The target is a bacterial GAF domain-containing protein, with this sequence: MPPYADAHPPGPADLPALDEALARDIGHRLFTVLVYDWGRGESLRAYSSAPDAYPPGGAKPIRPGSAYYNRVIVAGEPQWCRDAADIRAAFFDHALILSLGCESAVNVPVRDGDTPLGSLNLLHQAGWYTPAMLPALRDYAAQAAPLLKAIIVDRLGAGAAAFHAGNP

The starting design is a 72-residue minibinder: MSLKKKILQAILKKMMDFYKSKAEEAEAIRAKNKANGGKLSEEDKKKLEKLEKLFKRFNKIYQELLLELLLS

A model of the two together, with the target as the first chain:
Amino acid sequence: MPPYADAHPPGPADLPALDEALARDIGHRLFTVLVYDWGRGESLRAYSSAPDAYPPGGAKPIRPGSAYYNRVIVAGEPQWCRDAADIRAAFFDHALILSLGCESAVNVPVRDGDTPLGSLNLLHQAGWYTPAMLPALRDYAAQAAPLLKAIIVDRLGAGAAAFHAGNP
Amino acid sequence: MSLKKKILQAILKKMMDFYKSKAEEAEAIRAKNKANGGKLSEEDKKKLEKLEKLFKRFNKIYQELLLELLLS
């Protein structure tokens, strides 16, 4: 056994690898990643573990004053839905989410320091997510931060790059 | 550690705190409207319009500073 047997592997290389790790270690029936596009005032779904049933690419307004805004974005705290009633209250598309067997959720902030980048959103059967999972969820959010940073930089820089590349 | 990065982080934090304060102001107006059967006074309509313009302006600035921070 080499002396580096105790070394931990690097964090997930991409969002699909993060998905697999979360499914193994925490569990989910649906996993999504949101990134914030403040210039448009929108939250973009950058990833979905169920792309046919719940596709990526949708954009929704960032809603100042909402529970998600106050808790996940501003305070940097997770938002918990414990059961179907919480899902109905928190998600405007709750009928679709419930049809996927998702009756609980946790929205975990992803930050660069104190600066919000987006969230990891895990959904499962009622009662699945508990506060005892928070340390592990925060670790995964920290591992996700470089991935979300890259998505934000690439998305927001594309206009500048396209201008230089396409304009003789 | 870059002083520019520390300054950008501090500015972005202050902007987020300001957004929270203004979001609470807007929510108070909406709560009054709900208690009043959904009617907004002309003054309250103007206050909400001003807050909405403020949110749009600060969102644009926030995005530019965020990009500068992430590239720093």

The site combines helical residues of the target (W38, Y69, N70, I73, V74, and K149 to L156), the loop from R63 to S66, and the strands and turn from D112 to L117. The binder meets it with two helices. On the first, M16 lies against the target's W38, Y69, I73 and V74. On the second, N59, Y62 and Q63 gather around the target's W38, and L70 sits among the target's D112, L117, K149 and I152. All structures and outcomes here are computed predictions, and none has been tested by experiment.

Is a version with F55M, L70E and L71F predicted to bind better than the starting design? No, it is predicted to be far poorer, and it cannot be placed reliably on the target. All three mutations are on the second helix. Binder F55 has no lasting contact, L71 rests against the target's V153, and L70 occupies a partly greasy patch. A glutamate there, beside the target's acidic D112, is a plausible culprit, but the trial does not separate the mutations. The starting design stays.

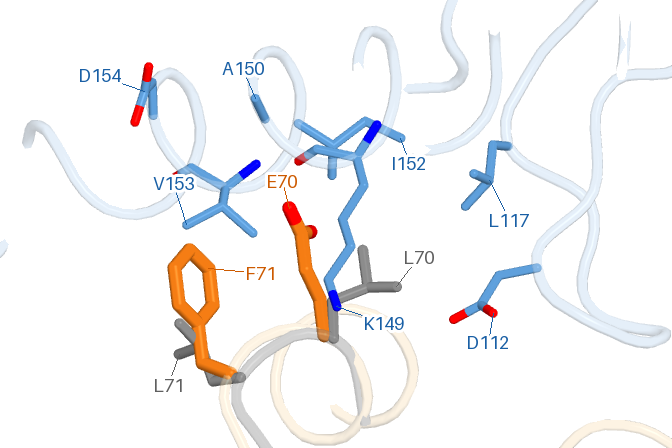
L70E and L71F are laid onto the earlier pose near the target's D112, L117, K149, I152 and V153, with old side chains in gray, new ones in orange and target residues in blue. Dashes in these pictures mark polar contacts in a single prediction; the discussion ignores those that don't recur across predictions.

Would an A23G variant be expected to lose grip on the target? No, its predicted grip tightens greatly. Alanine on the first helix presses against the target's P64, while glycine only grazes P64 and G65. New contacts appear nearby: binder E24 hydrogen-bonds to the target's N70, and binder E27 meets the target's G65 and forms a salt bridge with its R63. Removing the methyl group probably lets the helix settle against this loop. A23G is carried forward.

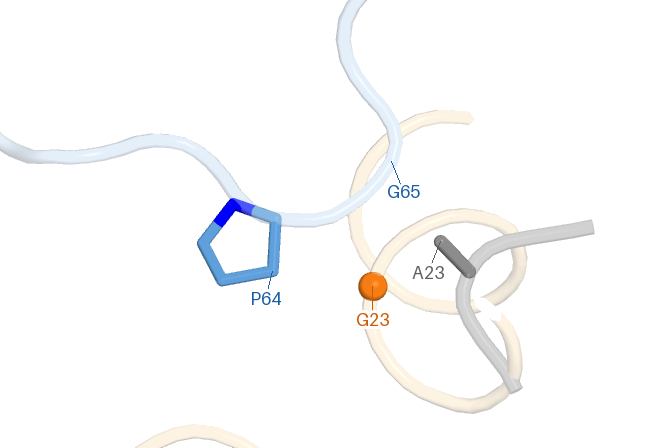
A23G is shown beside the target's P64 and G65.

Does E27D leave the predicted affinity intact? No, it drops. Aspartate keeps the charge and still touches the target's G65, but the salt bridge to the target's R63 is gone, probably because the side chain is one carbon shorter. Binder M16 also loses a backbone hydrogen bond to the target's Y69, and binder Y19 loses contact with the target's P64. Glutamate stays.

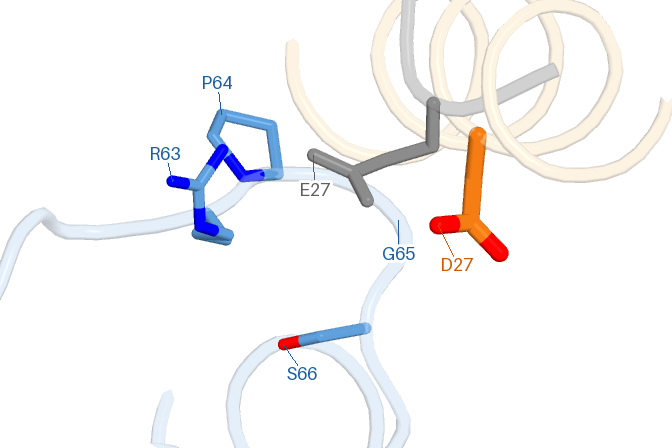
E27D is shown with the target's R63, P64, G65 and S66.

Is a version with Q9E, Y19N and E64K a better binder than the best design so far? Yes, it is predicted to be better. On the first helix, tyrosine 19 lies against the target's W38, P64 and Y69, and asparagine trades that bulk for a hydrogen bond to the target's Y69, while binder M16 loses its backbone bond to that residue. Binder position 9 goes from brushing the target's D112 and T115 to no lasting contact, and position 64 has none in either form. The clearest local change is at 19, but credit belongs to the set, and all three are kept.

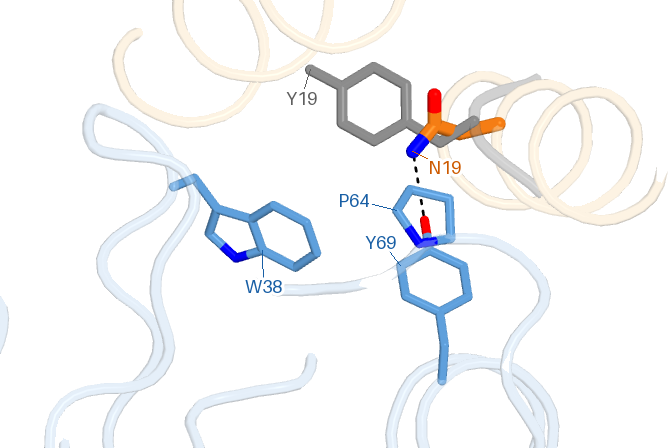
Y19N is shown among the target's W38, P64 and Y69.

If a variant with G23S, E24I and F58L were made, would it lose grip? Yes, its modelled grip loosens. Serine puts a side chain back against the target's P64, isoleucine cannot make glutamate's hydrogen bond to the target's N70, and leucine gives up phenylalanine's contact with the target's W38. The binder's N19 hydrogen bond and E27 salt bridge vanish too. This fits a need for room at position 23, though any of the three could contribute. None is kept.

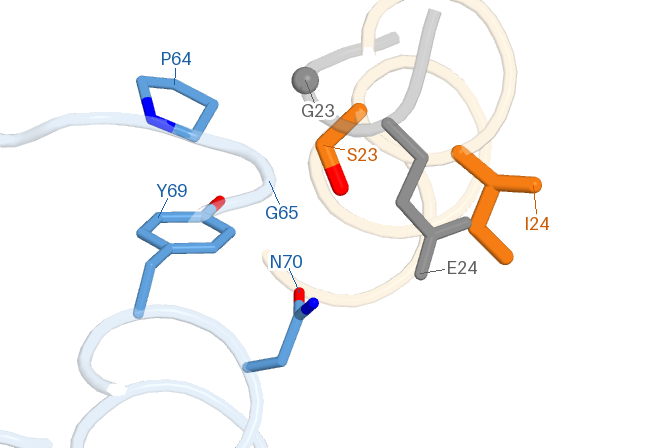
G23S and E24I are shown with the target's P64, G65, Y69 and N70.

Does predicted affinity survive F55N? Yes, it is about the same. In the best design so far, this second-helix phenylalanine leans on the target's P64, and asparagine only skims it. The aromatic contact seems to add little, but with nothing gained, F55 remains.

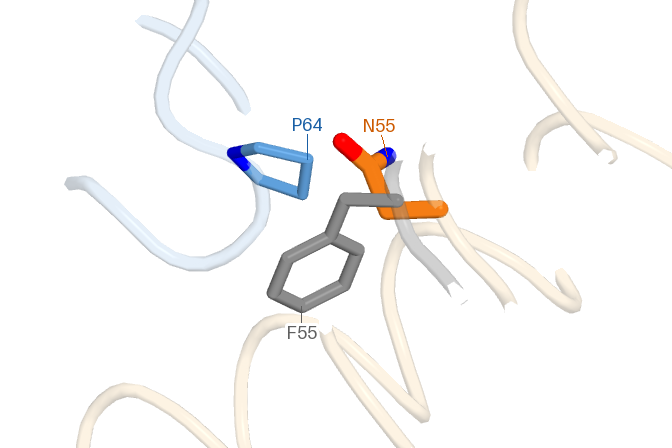
F55N is shown next to the target's P64.

Is the L70N version expected to outperform the best design so far? No, it is predicted to be a much poorer binder. Leucine nestles among the target's D112, L117, K149 and I152, and its backbone hydrogen-bonds to K149. Asparagine keeps only a faint touch on D112, and binder L71 comes away from the target's V153. A polar side chain of similar size apparently cannot hold down this end of the helix, which also strengthens the suspicion against L70E. Leucine stays.

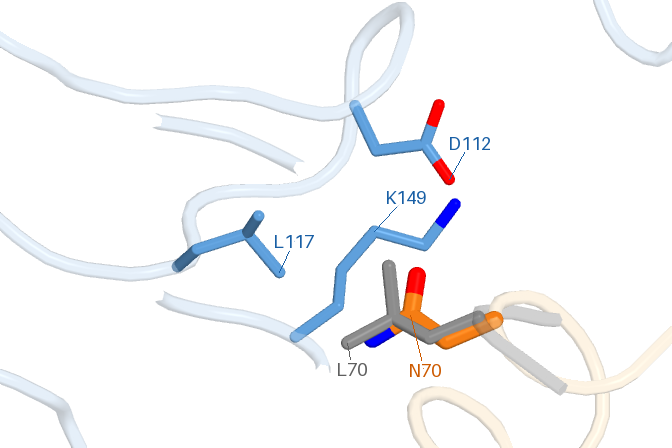
L70N is shown near the target's D112, L117 and K149, with the old binder laid onto the new pose.

Would E27R, Y62F and S72D together loosen the binder's grip? Yes, the predicted loss is large, with no dependable bound arrangement. Before the mutations, binder E27 pairs with the target's R63, binder Y62 rests on the target's W38, and the terminal S72 has no regular partner. Replacing a salt bridge with two facing arginines is the likeliest problem, although the lost hydroxyl at 62 and added charge at 72 are not tested separately. The set is discarded.

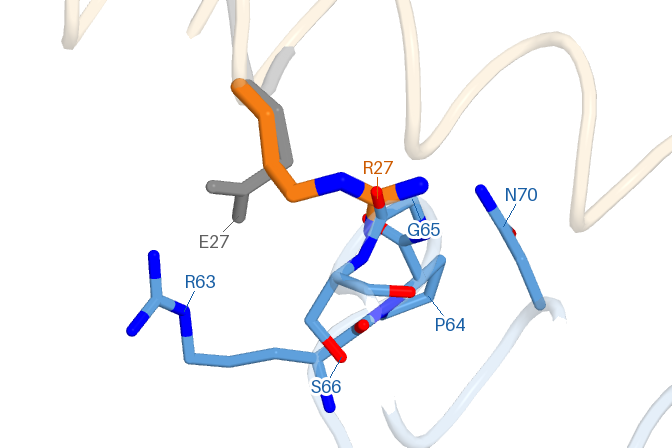
E27R is laid onto the earlier pose beside the target's R63 to S66 and N70.

Does E24H preserve the computed affinity? No, it falls. Glutamate on the first helix hydrogen-bonds to the target's N70, whereas histidine makes only glancing contact with N70 and G65. Histidine can form hydrogen bonds, but its rigid ring may not reach the geometry available to a flexible carboxylate side chain. E24 is retained.

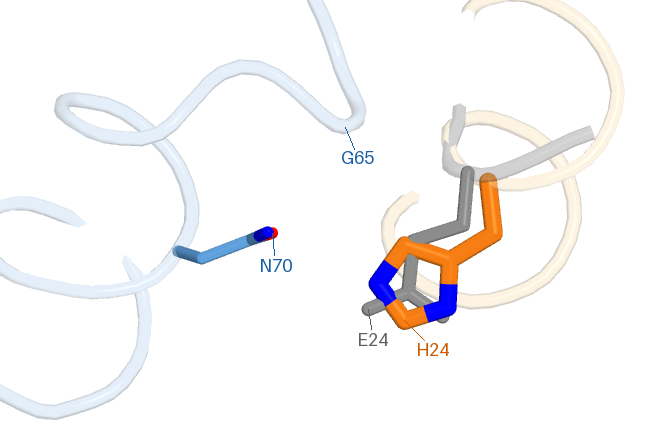
E24H is shown with the target's G65 and N70.

Is the N19V version predicted to be better than the best design so far? No, they are on par. Valine gives up the hydrogen bond to the target's Y69 and instead touches the target's P64, while binder K20 gains contact with that same tyrosine. The hydrogen bond therefore looks replaceable by modest packing. N19 stays.

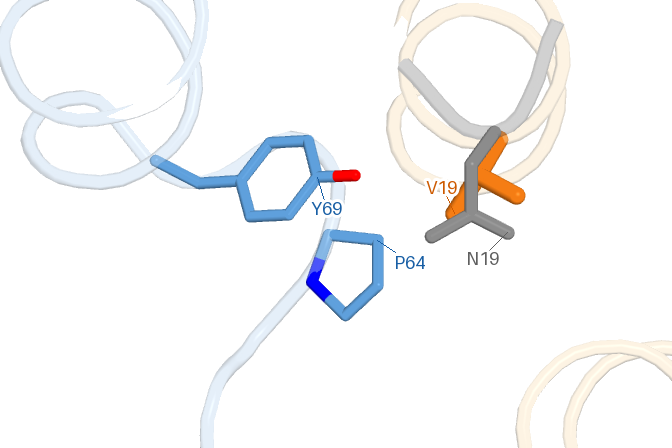
N19V is shown with the target's P64 and Y69.

Would an L66Y variant lose its hold on the target? No, its predicted grip stays about the same. Leucine on the second helix only brushes the target's W38 and T115. Tyrosine lies against both, reaches the target's I152, and hydrogen-bonds to the backbone of its P116. The contacts do not explain why this fuller fit brings no gain, and L66 remains.

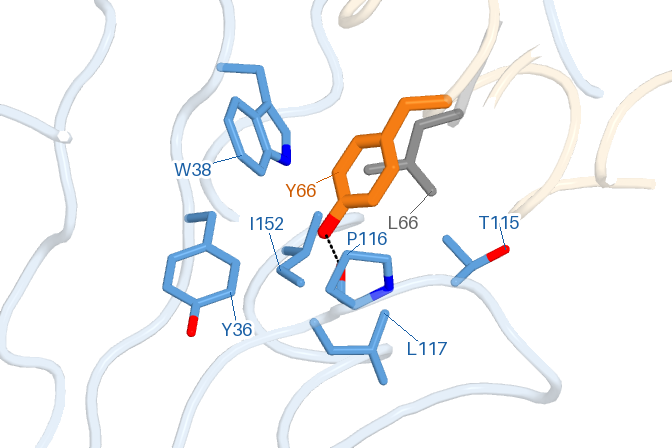
L66Y is shown among the target's W38, T115, P116 and I152.

Do E27P, F55L and L67I leave affinity intact? No, predicted affinity drops sharply. Proline loses the salt bridge to the target's R63 and the contacts with its G65 and S66, and leucine 55 leaves the target's P64. Isoleucine 67 keeps contact with the target's L156 and adds I152, and binder R30 is no longer close to the like-charged R63. Since position 55 tolerates asparagine, proline is the leading suspect, particularly as it tends to disrupt helices. None of the mutations is adopted.

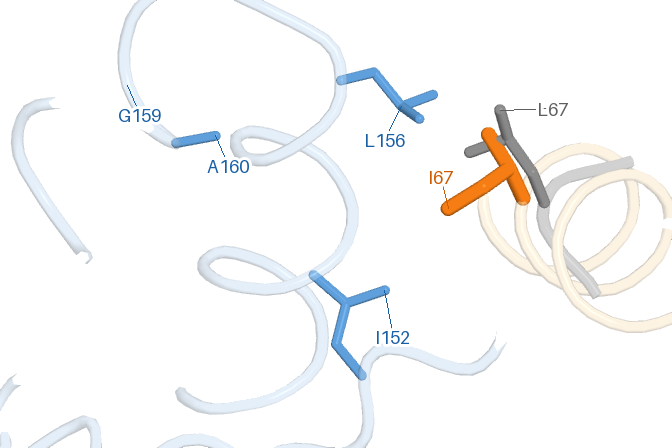
L67I is shown with the target's I152, L156, G159 and A160.

Is the L69Y version a better binder than the best design so far? Yes, the prediction favors it. Near the end of the second helix, leucine only grazes the target's T115. Tyrosine lies against the target's D112 and T115 and hydrogen-bonds to both the side chain and backbone of D112, while binder K5 gains a salt bridge to that aspartate. A longer aromatic side chain with a polar tip seems to suit this polar turn. L69Y is carried forward.

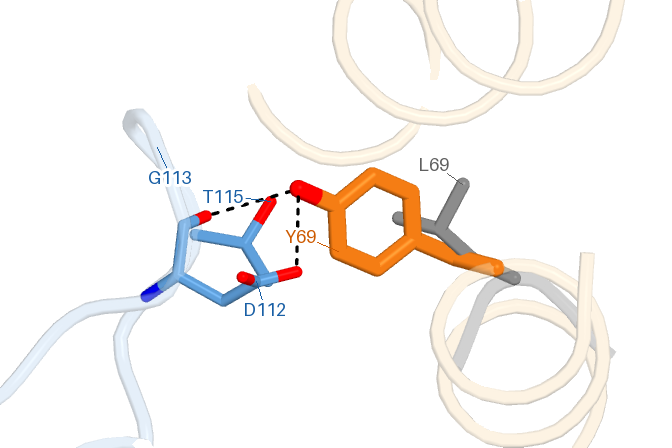
L69Y is shown beside the target's D112, G113 and T115.

If E43A, K64A and L67I were combined, would the binder lose grip? No, its modelled grip holds about steady. Binder positions 43 and 64 have no lasting contact before or after. At 67, light contact with the target's V153 and L156 gives way to contact with its I152. The small interface change fits the outcome, and the set is not kept.

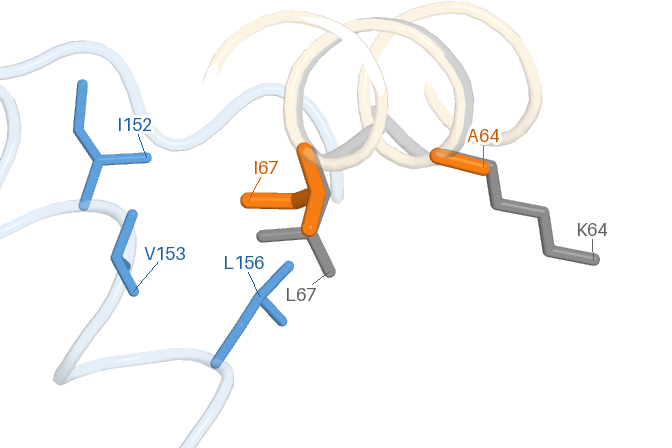
L67I and K64A are shown near the target's I152, V153 and L156.

Does L67I alone leave the predicted affinity intact? Yes, it does. Isoleucine sits against the target's I152 and L156, where leucine skims V153 and L156. Either hydrophobic shape seems acceptable along this target helix, which points away from L67I as the cause of the earlier loss alongside E27P and F55L. L67 stays.

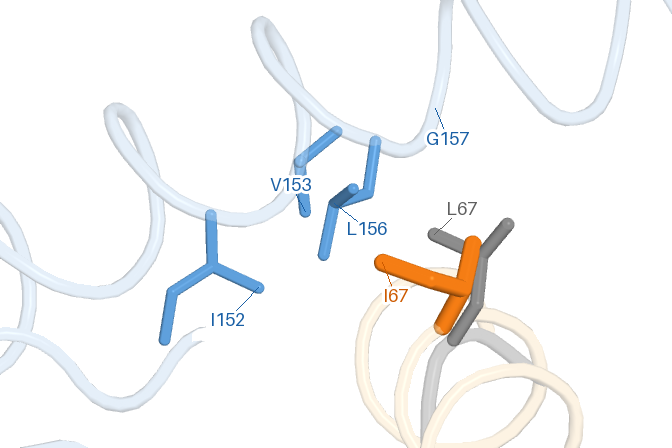
L67I is shown with the target's I152, V153, L156 and G157.

Is the Y62V version expected to beat the best design so far? No, they are on par. Valine, like tyrosine, contacts the target's W38, so an aromatic ring appears unnecessary here. Binder M16 trades its packing against the target's Y69, I73 and V74 for contact with P116 and a backbone hydrogen bond to Y69, and binder N19 gains the target's P64. These shifts may offset one another. Y62 remains.

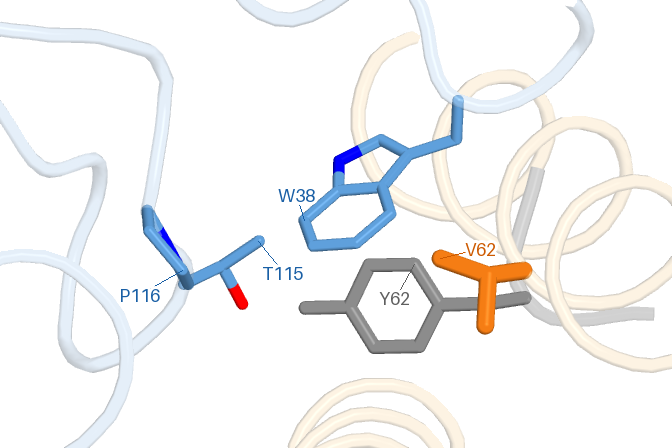
Y62V is shown with the target's W38, T115 and P116.

Would an R30V variant have a weaker grip? No, its predicted grip is essentially unchanged. This first-helix arginine sits close to the target's R63, a pairing of like charges, and valine only brushes R63. Binder E27 gains packing against that arginine, and binder N19 against the target's P64. Any repulsion seems to cost little, perhaps because flexible arginines can turn toward water. R30 stays.

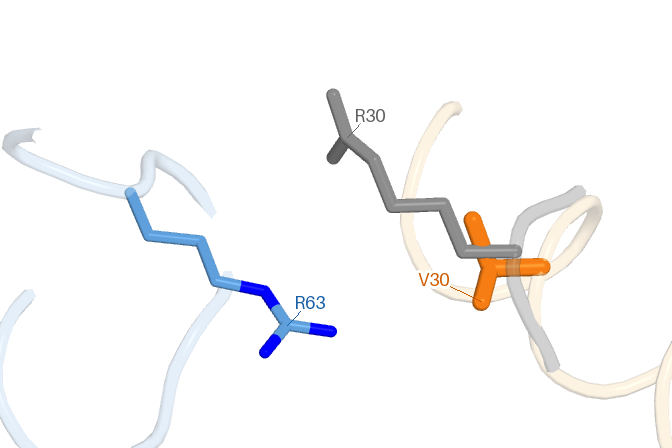
R30V is shown beside the target's R63.

Does E9K preserve the computed affinity? Yes, it is about the same. In the best design so far, this first-helix glutamate hydrogen-bonds to the backbone of the target's D114 despite their like charges, and lysine only grazes D114. Binder K5 and binder Y69 also lose their salt bridge and hydrogen bonds to the target's D112. That this costs so little suggests those bonds alone may not explain the benefit of L69Y. E9 is retained.

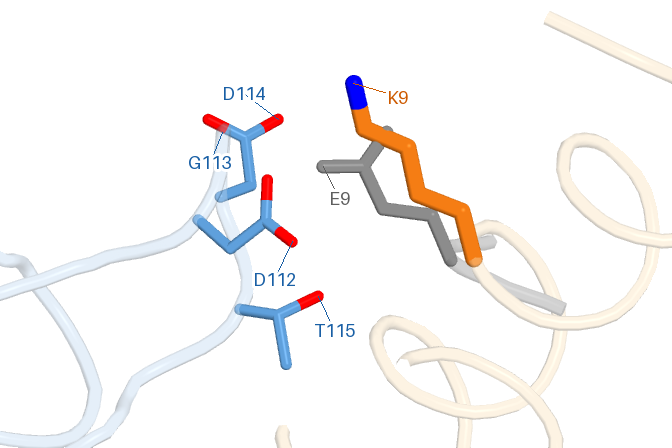
E9K is shown with the target's D112, G113, D114 and T115.

The best design overall carries Q9E, Y19N, A23G, E64K and L69Y. It has a confidently modelled interface and is predicted to bind far better than the starting design: MSLKKKILEAILKKMMDFNKSKGEEAEAIRAKNKANGGKLSEEDKKKLEKLEKLFKRFNKIYQKLLLEYLLS

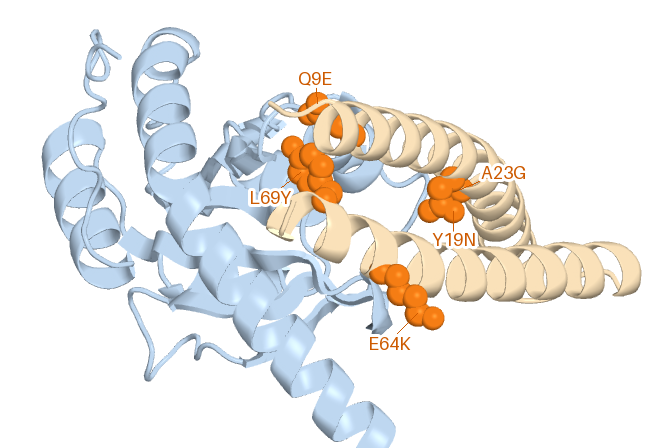
The final complex shows the target in pale blue and the binder in pale orange, with side chains that differ from the start as orange spheres.

For this target, the predictions favor glycine at binder position 23, beside the target's P64 and G65, with glutamates at 24 and 27 to reach the target's N70 and R63. At the other end of the interface, they favor hydrophobic leucine at binder position 70, against the target's L117 and I152, and tyrosine at binder position 69, along the target's D112 and T115. Between these regions, binder M16, F58, N59, Y62 and Q63 surround the target's W38, although valine serves as well at 62 and the others are not tested individually. Binder positions 9, 19, 30, 55, 66 and 67 each accept an alternative with little predicted change.

The predictions argue against asparagine at binder position 70, alanine at 23, histidine at 24 and the shorter aspartate at 27. Glutamate at 70, serine at 23, isoleucine at 24, and arginine or proline at 27 also look best avoided, though that evidence comes only from combined mutations.